# Side-chain replacements in a nanobody designed against a bacterial monooxygenase

The target was an antibiotic biosynthesis monooxygenase from an Alphaproteobacteria bacterium.

Target sequence: MGGEPMLIVTGEIEIDPAAAEALRAAALPMMEATAREPGCRFYRFYQDVGRPGVFRVYEEWESQADLDAHMTTPHMAEWRRALGEIGVRRRQVRILSGATVREL

Starting nanobody, numbered sequentially along the chain: QVQLQESGGGLVQAGGSLRLSCAASGSNVRIIYAGWYRQAPGKQRELLASITDRGYTYYADSVKDRFTISRDNAKNTVYLQINSLKPEDTAVYYCNSDIISRGGYIDNYWGQGTQVTVSS

Structure prediction before any mutation:
């Protein structure tokens, strides 16, 4: 069981700082729904301490198939709609593959 | 600069069909996800269908018997075939895509929309 390399998805989303509450309101149900998906090991948004309009997503997925399924979920569709209303100034997100996990 | 352009909308009689296209332009870019949404006046955008570059698809229950999403990765284009159109399908149709570019960065884009009008 285990041993397959996980995928890490992480990056920044920048919005108008005045819209931060709207982003938080959209992100909370998004995180809750995503946490229930098969193969989601970790999914969180974090606000940059020095840049209140900048948020970082950090995600861990068991497989590419799990990430593919995630991309087409209804809560992802709502997230994409909500970001369209909020307005994203900049988004830089990457998928990192080939990572393995060791316990310390 | 990356741009998404929808096309293929128009006026059609009920029962008719249209093929919508969503094309990405830019140097060294590839669509890895595309979703087709529609928005009627006064309503929120709703997801109809989506596809990944690996072929994973989703269809909303309201359209899954009538709409088909497909992709041509070589042309960086995603298509939505919309058949058996009804007056209630009248809306602006938007493409939303995740596009990977140089350095492995992924960003998300909305097109400007294409109008579909279905007359009775």
């Amino acid at each position: 069981m285990g041993g397959e390399p996980m995928l890490i998805v992480t990056g920044e989303i920048e919005i108008d700082p005045a819209a931060a509450e709207a982003l938080r309101a959209a992100a909370l149900p998004m995180m809750e729904a995503t946490a229930r998906e098969p193969g989601c090991r970790f999914y969180r948004f974090y606000q940059d301490v020095g840049r209140p309009g900048v948020f970082r997503v950090y995600e861990e997925w068991e497989s590419q198939a799990d990430l593919d399924a995630h991309m087409t979920t209804p809560h992802m569709a709502e997230w994409r709609r909500a970001l369209g209303e909020i307005g994203v100034r900049r988004r830089q997100v990457r998928i990192l593959s080939g990572a393995t996990v060791r316990e310390l | 600069q990356v741009q998404l352009q929808e096309s293929g909308g128009g006026l059609v009689q009920a029962g008719g069909s249209l093929r919508l296209s969503c094309a990405a332009s830019g140097s060294n870019v590839r669509i890895i996800y595309a979703g087709w949404y529609r928005q009627a006046p006064g309503k929120q955008r709703e997801l109809l269908a989506s596809i990944t570059d690996r072929g994973y698809t989703y269809y909303a229950d309201s359209v899954k018997d009538r709409f088909t999403i497909s992709r041509d990765n070589a042309k960086n284009t995603v298509y939505l075939q919309i058949n058996s159109l009804k007056p209630e399908d009248t809306a602006v149709y938007y493409c939303n895509s995740d596009i990977i570019s140089r350095g492995g960065y992924i960003d998300n884009y909305w097109g400007q929309g294409t109008q579909v009008t279905v007359s009775s």

Every structure described here, and every gain, loss or lack of change, was a computational estimate rather than a measurement.

## Candidate 1

Val29Leu/Tyr56Arg/Asp107Thr was predicted to bind more tightly than the starting nanobody and became the best design so far. In CDR2, Tyr56 had rested against the target's helical Asp68 and Ala69. Arg56 kept that packing, reached Thr72 and took over the salt bridge to Asp68 from the binder's Arg54, while the binder's Thr52 gained a hydrogen bond to the same aspartate.

In CDR3, Thr107 traded packing against the target's Arg91 for a hydrogen bond to its backbone. CDR1 position 29 made no lasting contact either way. The added polar interactions plausibly helped, though the replacements were made together.

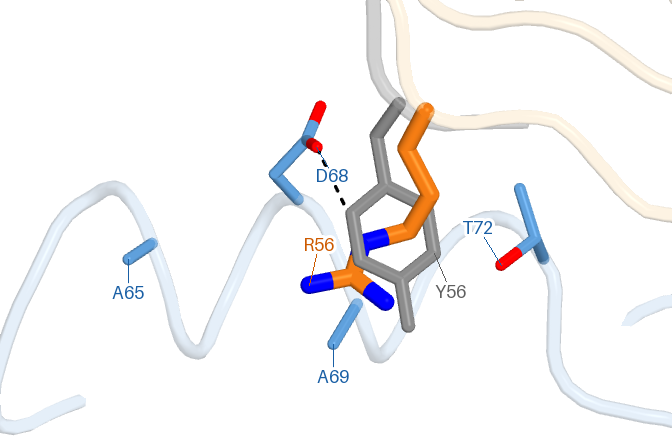
Tyr56Arg beside the target's Asp68, Ala69 and Thr72, with the old side chain gray, the new one orange and target residues blue. Only one of the repeated predictions is pictured each time, with dashes for its possible hydrogen bonds; the text goes by what most predictions agree on, which may be fewer bonds.

## Candidate 2

Arg56Leu/Gly104Leu/Tyr105Glu was predicted to be strongly deleterious relative to the best design so far, and was dropped. Leu56 covered the same helical patch but could not form a salt bridge with the target's Asp68. That bridge returned to the binder's Arg54, and Thr52 lost its target contacts. In CDR3, Leu104 settled against the target's Arg94, while Glu105 lost the tyrosine's contact with it and kept only Gln92.

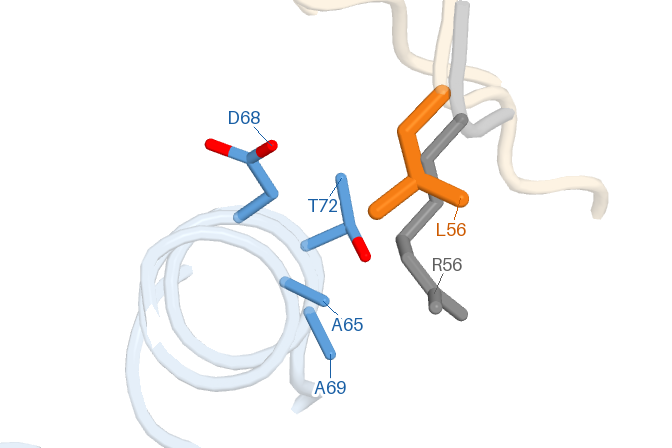
Arg56Leu with the target's Asp68, Ala69 and Thr72.

## Candidate 3

Arg56Tyr, a lone return to the starting residue, was heavily disfavored by the calculation, so Arg56 stayed. The tyrosine touched only the target's Asp68, giving up Ala69, Thr72 and the salt bridge. The binder's Arg54 picked up the bridge, but Thr52 lost its hydrogen bond to Asp68. In this background, Arg56 and Thr52 appeared to engage the aspartate better than Arg54 did.

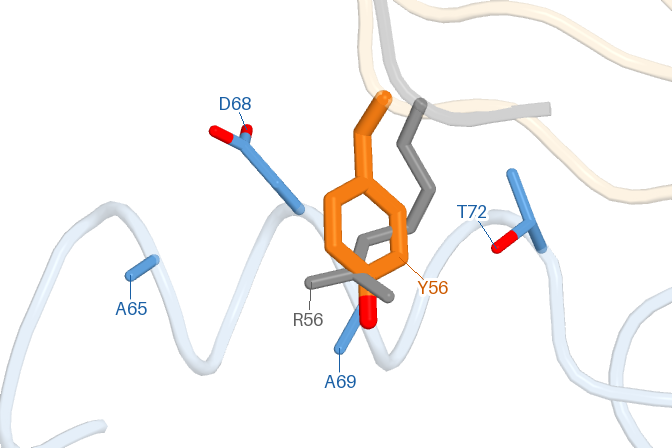
Arg56Tyr next to the target's Ala65, Asp68, Ala69 and Thr72.

## Candidate 4

Arg54Lys/Arg56Ser/Asn108Asp was predicted to bind much more weakly and was discarded. Lys54 lay against the target's Gln64 and Asp68 as the arginine had. The short Ser56 hydrogen-bonded to Asp68 but gave up the packing along the helix, and neither CDR2 residue supplied a salt bridge. In CDR3, Asp108 gained one with the target's Arg91, apparently too little to compensate.

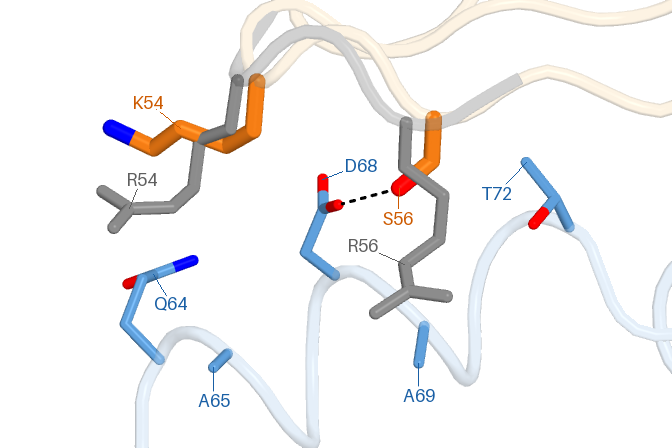
Arg56Ser and Arg54Lys near the target's Gln64, Asp68, Ala69 and Thr72.

## Candidate 5

Tyr33Val/Ser50Phe/Thr52Ile was predicted to be very harmful and was not kept. Val33 in CDR1 still met the target's Met71 and Arg80. In CDR2, Phe50 spread over Met71, Thr72 and Ala77, where serine had only grazed Thr72, and Ile52 kept the threonine's packing without its hydrogen bond to Asp68.

The binder's Arg56 also ceded its salt bridge to Arg54, and framework Tyr37 lost its hydrogen bond to the target's Ala77 backbone. The added bulk may have disturbed these polar contacts, but no single replacement could be blamed.

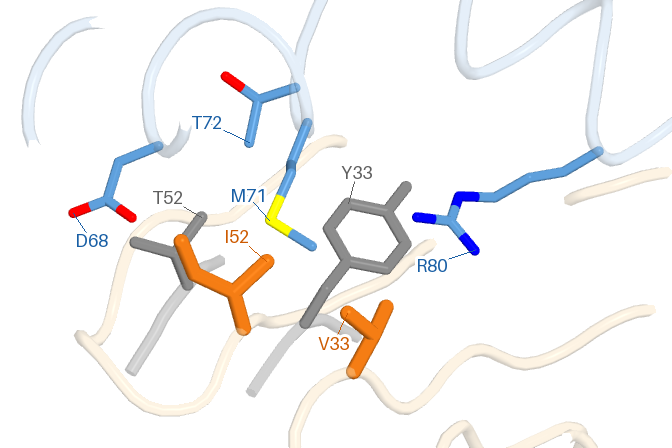
Thr52Ile and Tyr33Val with the target's Asp68, Met71, Thr72 and Arg80.

## Candidate 6

The calculation strongly disfavored Ile32Glu/Ser50Arg/Asn96Thr, leaving the best design so far unchanged. The original residues, in CDR1, CDR2 and CDR3, had only brushed the target's Met71, Thr72 and Arg80, respectively. The variant could not be placed reliably on the target, so there were no new contacts to explain the result. Putting charges near the largely nonpolar Met71 patch was one possible cause.

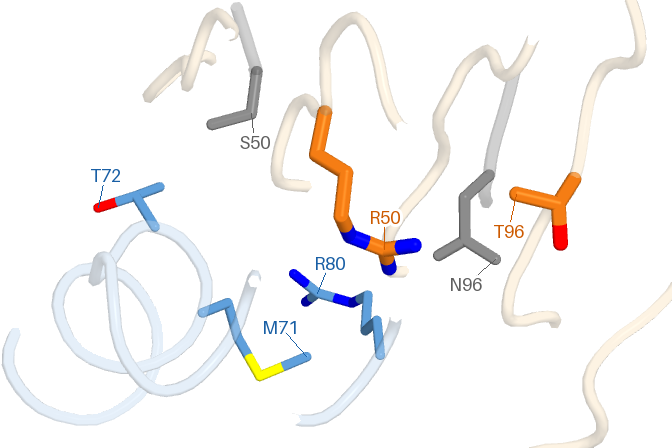
Ser50Arg and Asn96Thr with the target's Met71, Thr72 and Arg80.

## Candidate 7

Asp98Pro was predicted to be highly deleterious and was rejected. This CDR3 aspartate had formed salt bridges with the target's Arg80 and Arg91, linking a helix and a strand. With proline, no dependable binding mode emerged. Losing the negative charge was a likely reason, although proline also restricts the backbone and could have reshaped the loop.

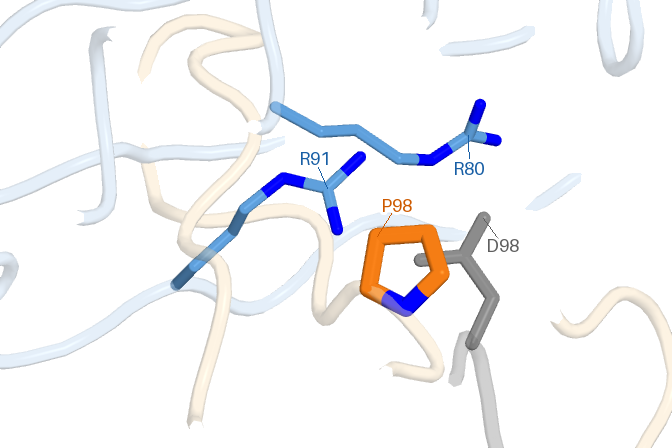
Asp98Pro, laid onto the earlier design's pose, with the target's Arg80 and Arg91.

## Candidate 8

Arg56Lys was predicted to bind more weakly, so arginine was retained. Lysine preserved the charge and the packing on the target's Ala69 and Thr72, yet lost Asp68. The salt bridge again passed to the binder's Arg54, and Thr52 came away from the target. Charge alone seemed insufficient: arginine's broad, flat guanidinium group probably suited this arrangement better, though lysine cost less than tyrosine had.

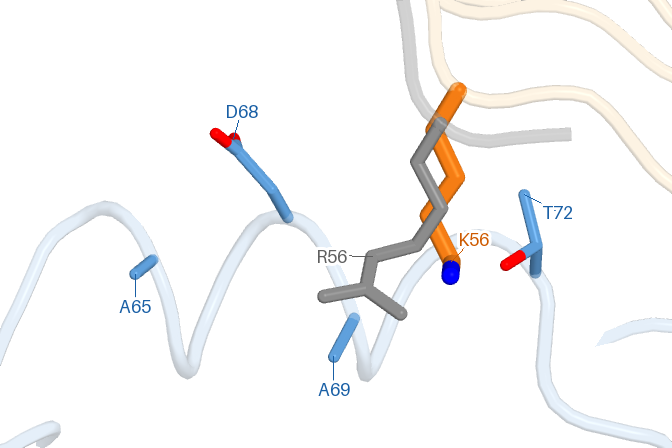
Arg56Lys alongside the target's Asp68, Ala69 and Thr72.

## Candidate 9

Gly103Tyr/Gly104Tyr/Ile106Val, all in CDR3, was predicted to be very harmful and was set aside. Like the glycines, the tyrosines only skimmed the target around Arg94. Val106 preserved both the main-chain hydrogen bond to the target's Val93 and the packing on Ile95. The contacts did not explain the loss, though the loop may have needed glycine's backbone freedom.

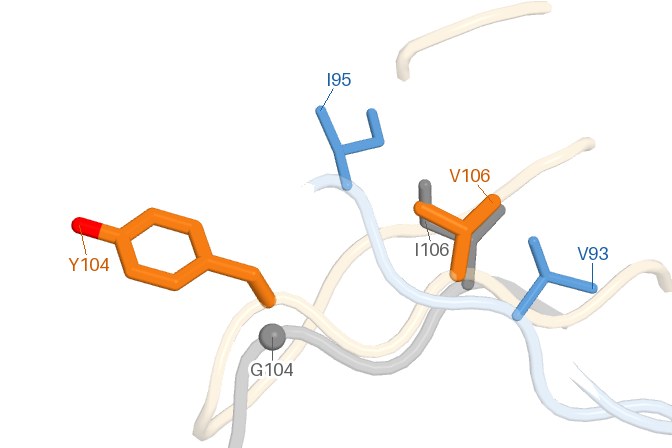
Ile106Val and Gly104Tyr beside the target's Val93 and Ile95.

## Candidate 10

Ser50Arg/Tyr58Asp/Gly104His was sharply disfavored by the calculation and went no further. Ser50 and Tyr58 in CDR2 had made marginal contact with the target's Thr72, as had Gly104 with Val93 and Arg94. The variant had no trustworthy modelled position. Ser50Arg was shared with candidate 6, which made it a suspect, but it was never tested alone.

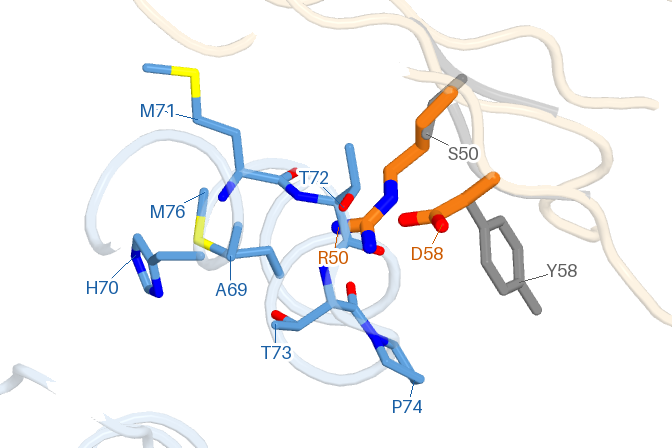
Ser50Arg and Tyr58Asp, laid onto the earlier design's pose, near the target's residues from Ala69 to Pro74 and Met76.

## Candidate 11

Tyr58Arg was predicted to be beneficial and, added to the replacements from candidate 1, gave the new best design so far. Tyr58 had scarcely reached the target's Thr72, whereas arginine packed against both Thr72 and Pro74 at the end of the helix. No salt bridge appeared, so the gain probably came from a long, flexible side chain reaching surface that the rigid ring had missed.

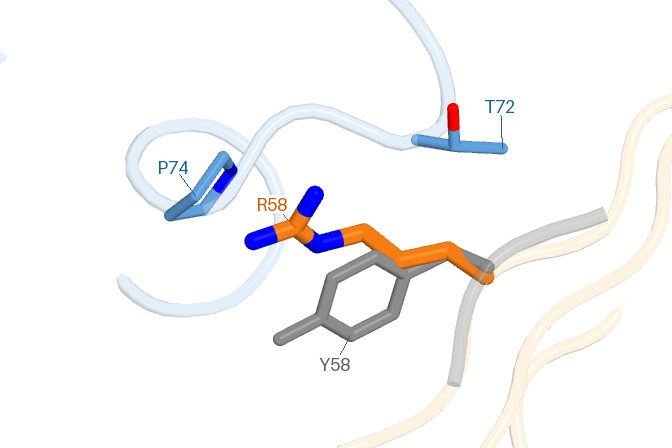
Tyr58Arg with the target's Thr72 and Pro74.

## Candidate 12

Asp98Asn/Tyr105Arg/Ile106Leu was predicted to bind far more weakly than candidate 11 and was dropped. No reliable complex was obtained. Previously, Asp98 had paired with the target's Arg80, Tyr105 had lain on Gln92 and Arg94, and Ile106 had bonded to the Val93 backbone and packed on Ile95. Removing a negative charge and adding a positive one plausibly suited this arginine-rich surface poorly.

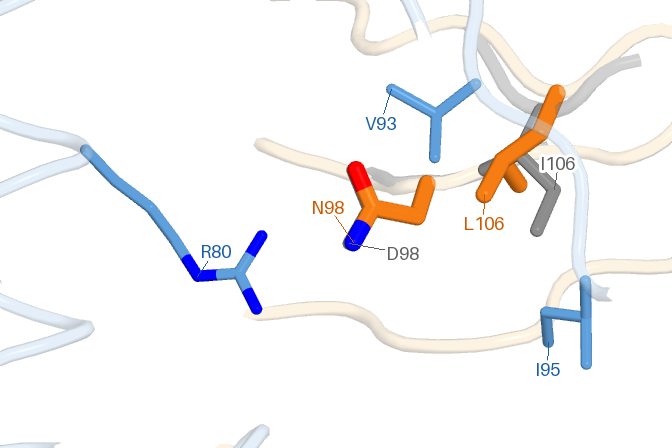
Ile106Leu and Asp98Asn, laid onto the earlier design's pose, with the target's Arg80, Val93 and Ile95.

## Candidate 13

Tyr33Phe/Arg58Leu/Asn96Ser was predicted to be strongly deleterious, so candidate 11 remained the best design so far. Tyr33 had packed on the target's Met71 and Arg80, Arg58 had covered Thr72 and Pro74, and Asn96 had just grazed Arg80. The variant's placement was too uncertain to show whether the missing hydroxyl, the lost arginine or the smaller residue at 96 mattered most.

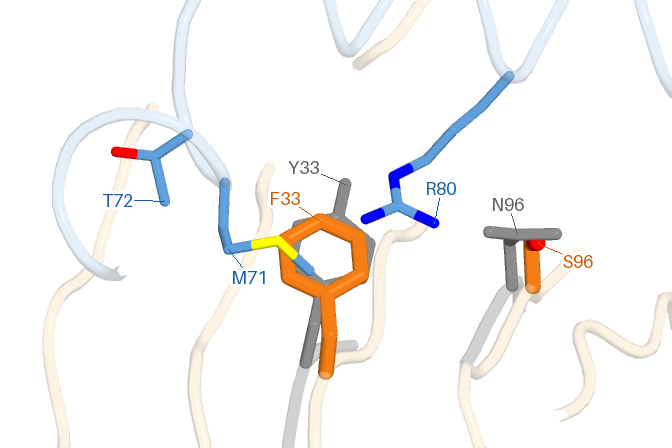
Tyr33Phe and Asn96Ser near the target's Met71, Thr72 and Arg80.

## Candidate 14

Arg54Lys/Gly104Trp/Asn108Asp was predicted to be harmful and was not carried forward. Lys54 kept the packing on the target's Gln64 and Asp68, and Trp104 made little more of Val93 and Arg94 than glycine had. Asp108 exchanged packing on the target's Arg91 for a salt bridge. These contacts left the decline unexplained, but as in candidate 4, an extra ion pair did not guarantee a predicted gain.

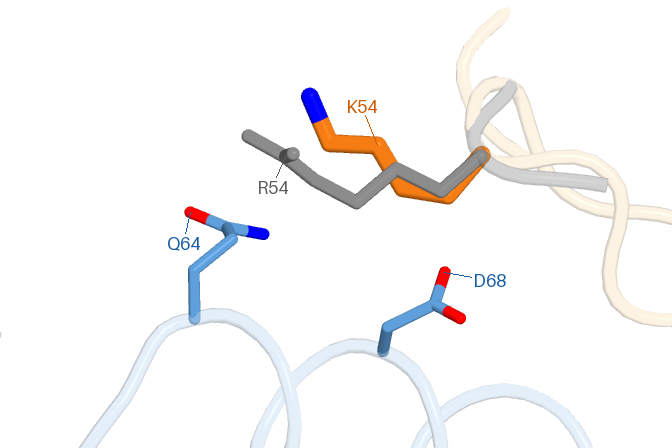
Arg54Lys beside the target's Gln64 and Asp68.

## Candidate 15

Thr107Gln was predicted to be neutral, and threonine stayed. In the model of the best design so far, Thr107 only lightly touched the target's Arg91 and Gln92. Glutamine made a hydrogen bond to the Arg91 backbone, perhaps gaining about as much as it cost to desolvate and order a longer polar side chain.

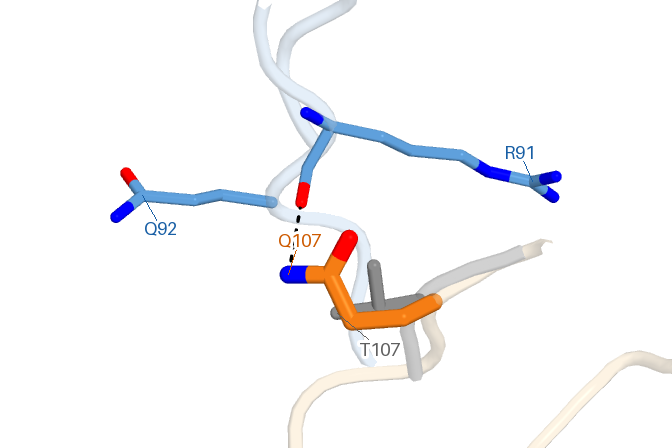
Thr107Gln with the target's Arg91 and Gln92.

## Candidate 16

Thr52Ile/Arg56Tyr/Thr107Tyr was predicted to bind more tightly than candidate 11 and was adopted. The nanobody shifted on the target. Ile52 packed on the target's Asp68 and Met71 without threonine's hydrogen bond, Tyr56 covered Asp68, Ala69 and Thr72, and the binder's Arg54 supplied the salt bridge. Tyr107 packed on the target's Arg89 and hydrogen-bonded to its backbone.

Arg58 gained a hydrogen bond to the target's Ala69 backbone, and the Gly103 backbone gained one to Gln92. Meanwhile, Tyr33 left the target's Met71, and framework contacts with Ala77 and Arg81 were lost. Arg56Tyr had been disfavored alone and Thr52Ile in another combination, so their value probably depended on the accompanying residues and the new pose.

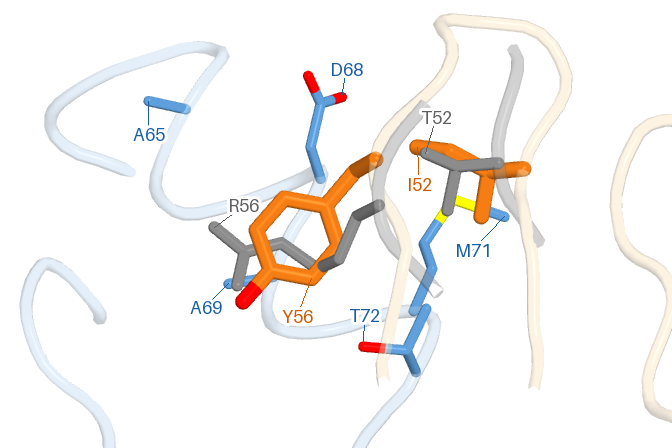
Arg56Tyr and Thr52Ile with the target's Asp68, Ala69, Met71 and Thr72.

## What the predictions favored

Candidate 16 was the best design overall, with a confidently modelled interface, and was predicted to bind far more tightly than the start. Its net replacements were Val29Leu/Thr52Ile/Tyr58Arg/Asp107Tyr.

Final sequence: QVQLQESGGGLVQAGGSLRLSCAASGSNLRIIYAGWYRQAPGKQRELLASIIDRGYTRYADSVKDRFTISRDNAKNTVYLQINSLKPEDTAVYYCNSDIISRGGYIYNYWGQGTQVTVSS

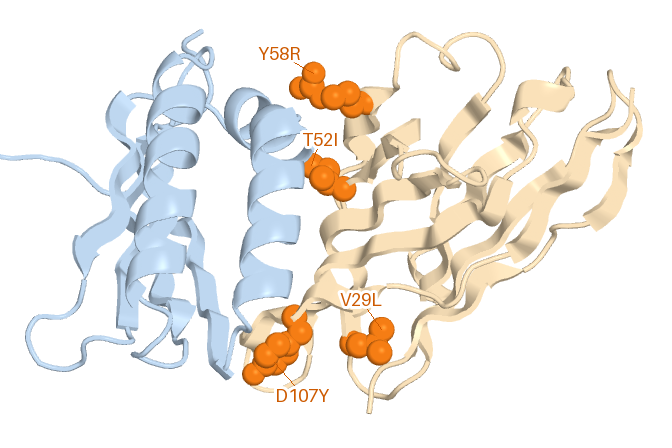
The final complex, with the target pale blue, the binder pale orange and side chains that differ from the start as orange spheres.

On the target's helix from Gln64 to Thr72, the predictions favored a CDR2 arginine paired with Asp68 and close packing around it. That meant either Arg56 with Thr52 or, in the final pose, Arg54 with Ile52 and Tyr56. Arginine at 58 was the only improvement isolated as a single replacement, and it ended up hydrogen-bonded to the target's Ala69 and Thr72.

Toward the target's Arg80 and Arg91, they favored keeping the acidic Asp98, with Tyr33 packed on Arg80. Along the target's strand, the final design used backbone hydrogen bonds and large side chains: Tyr105 on Arg90 and Gln92, Tyr107 on Arg89, and Ile106 on Val93, its main-chain partner having moved to Arg91.

The predictions argued against proline at binder position 98 and against replacing Arg56 on its own with lysine or tyrosine. Bulky residues at 50, 103 or 104, lysine at 54 and added positive charge facing the target's arginines also looked best avoided, though these appeared only in combinations.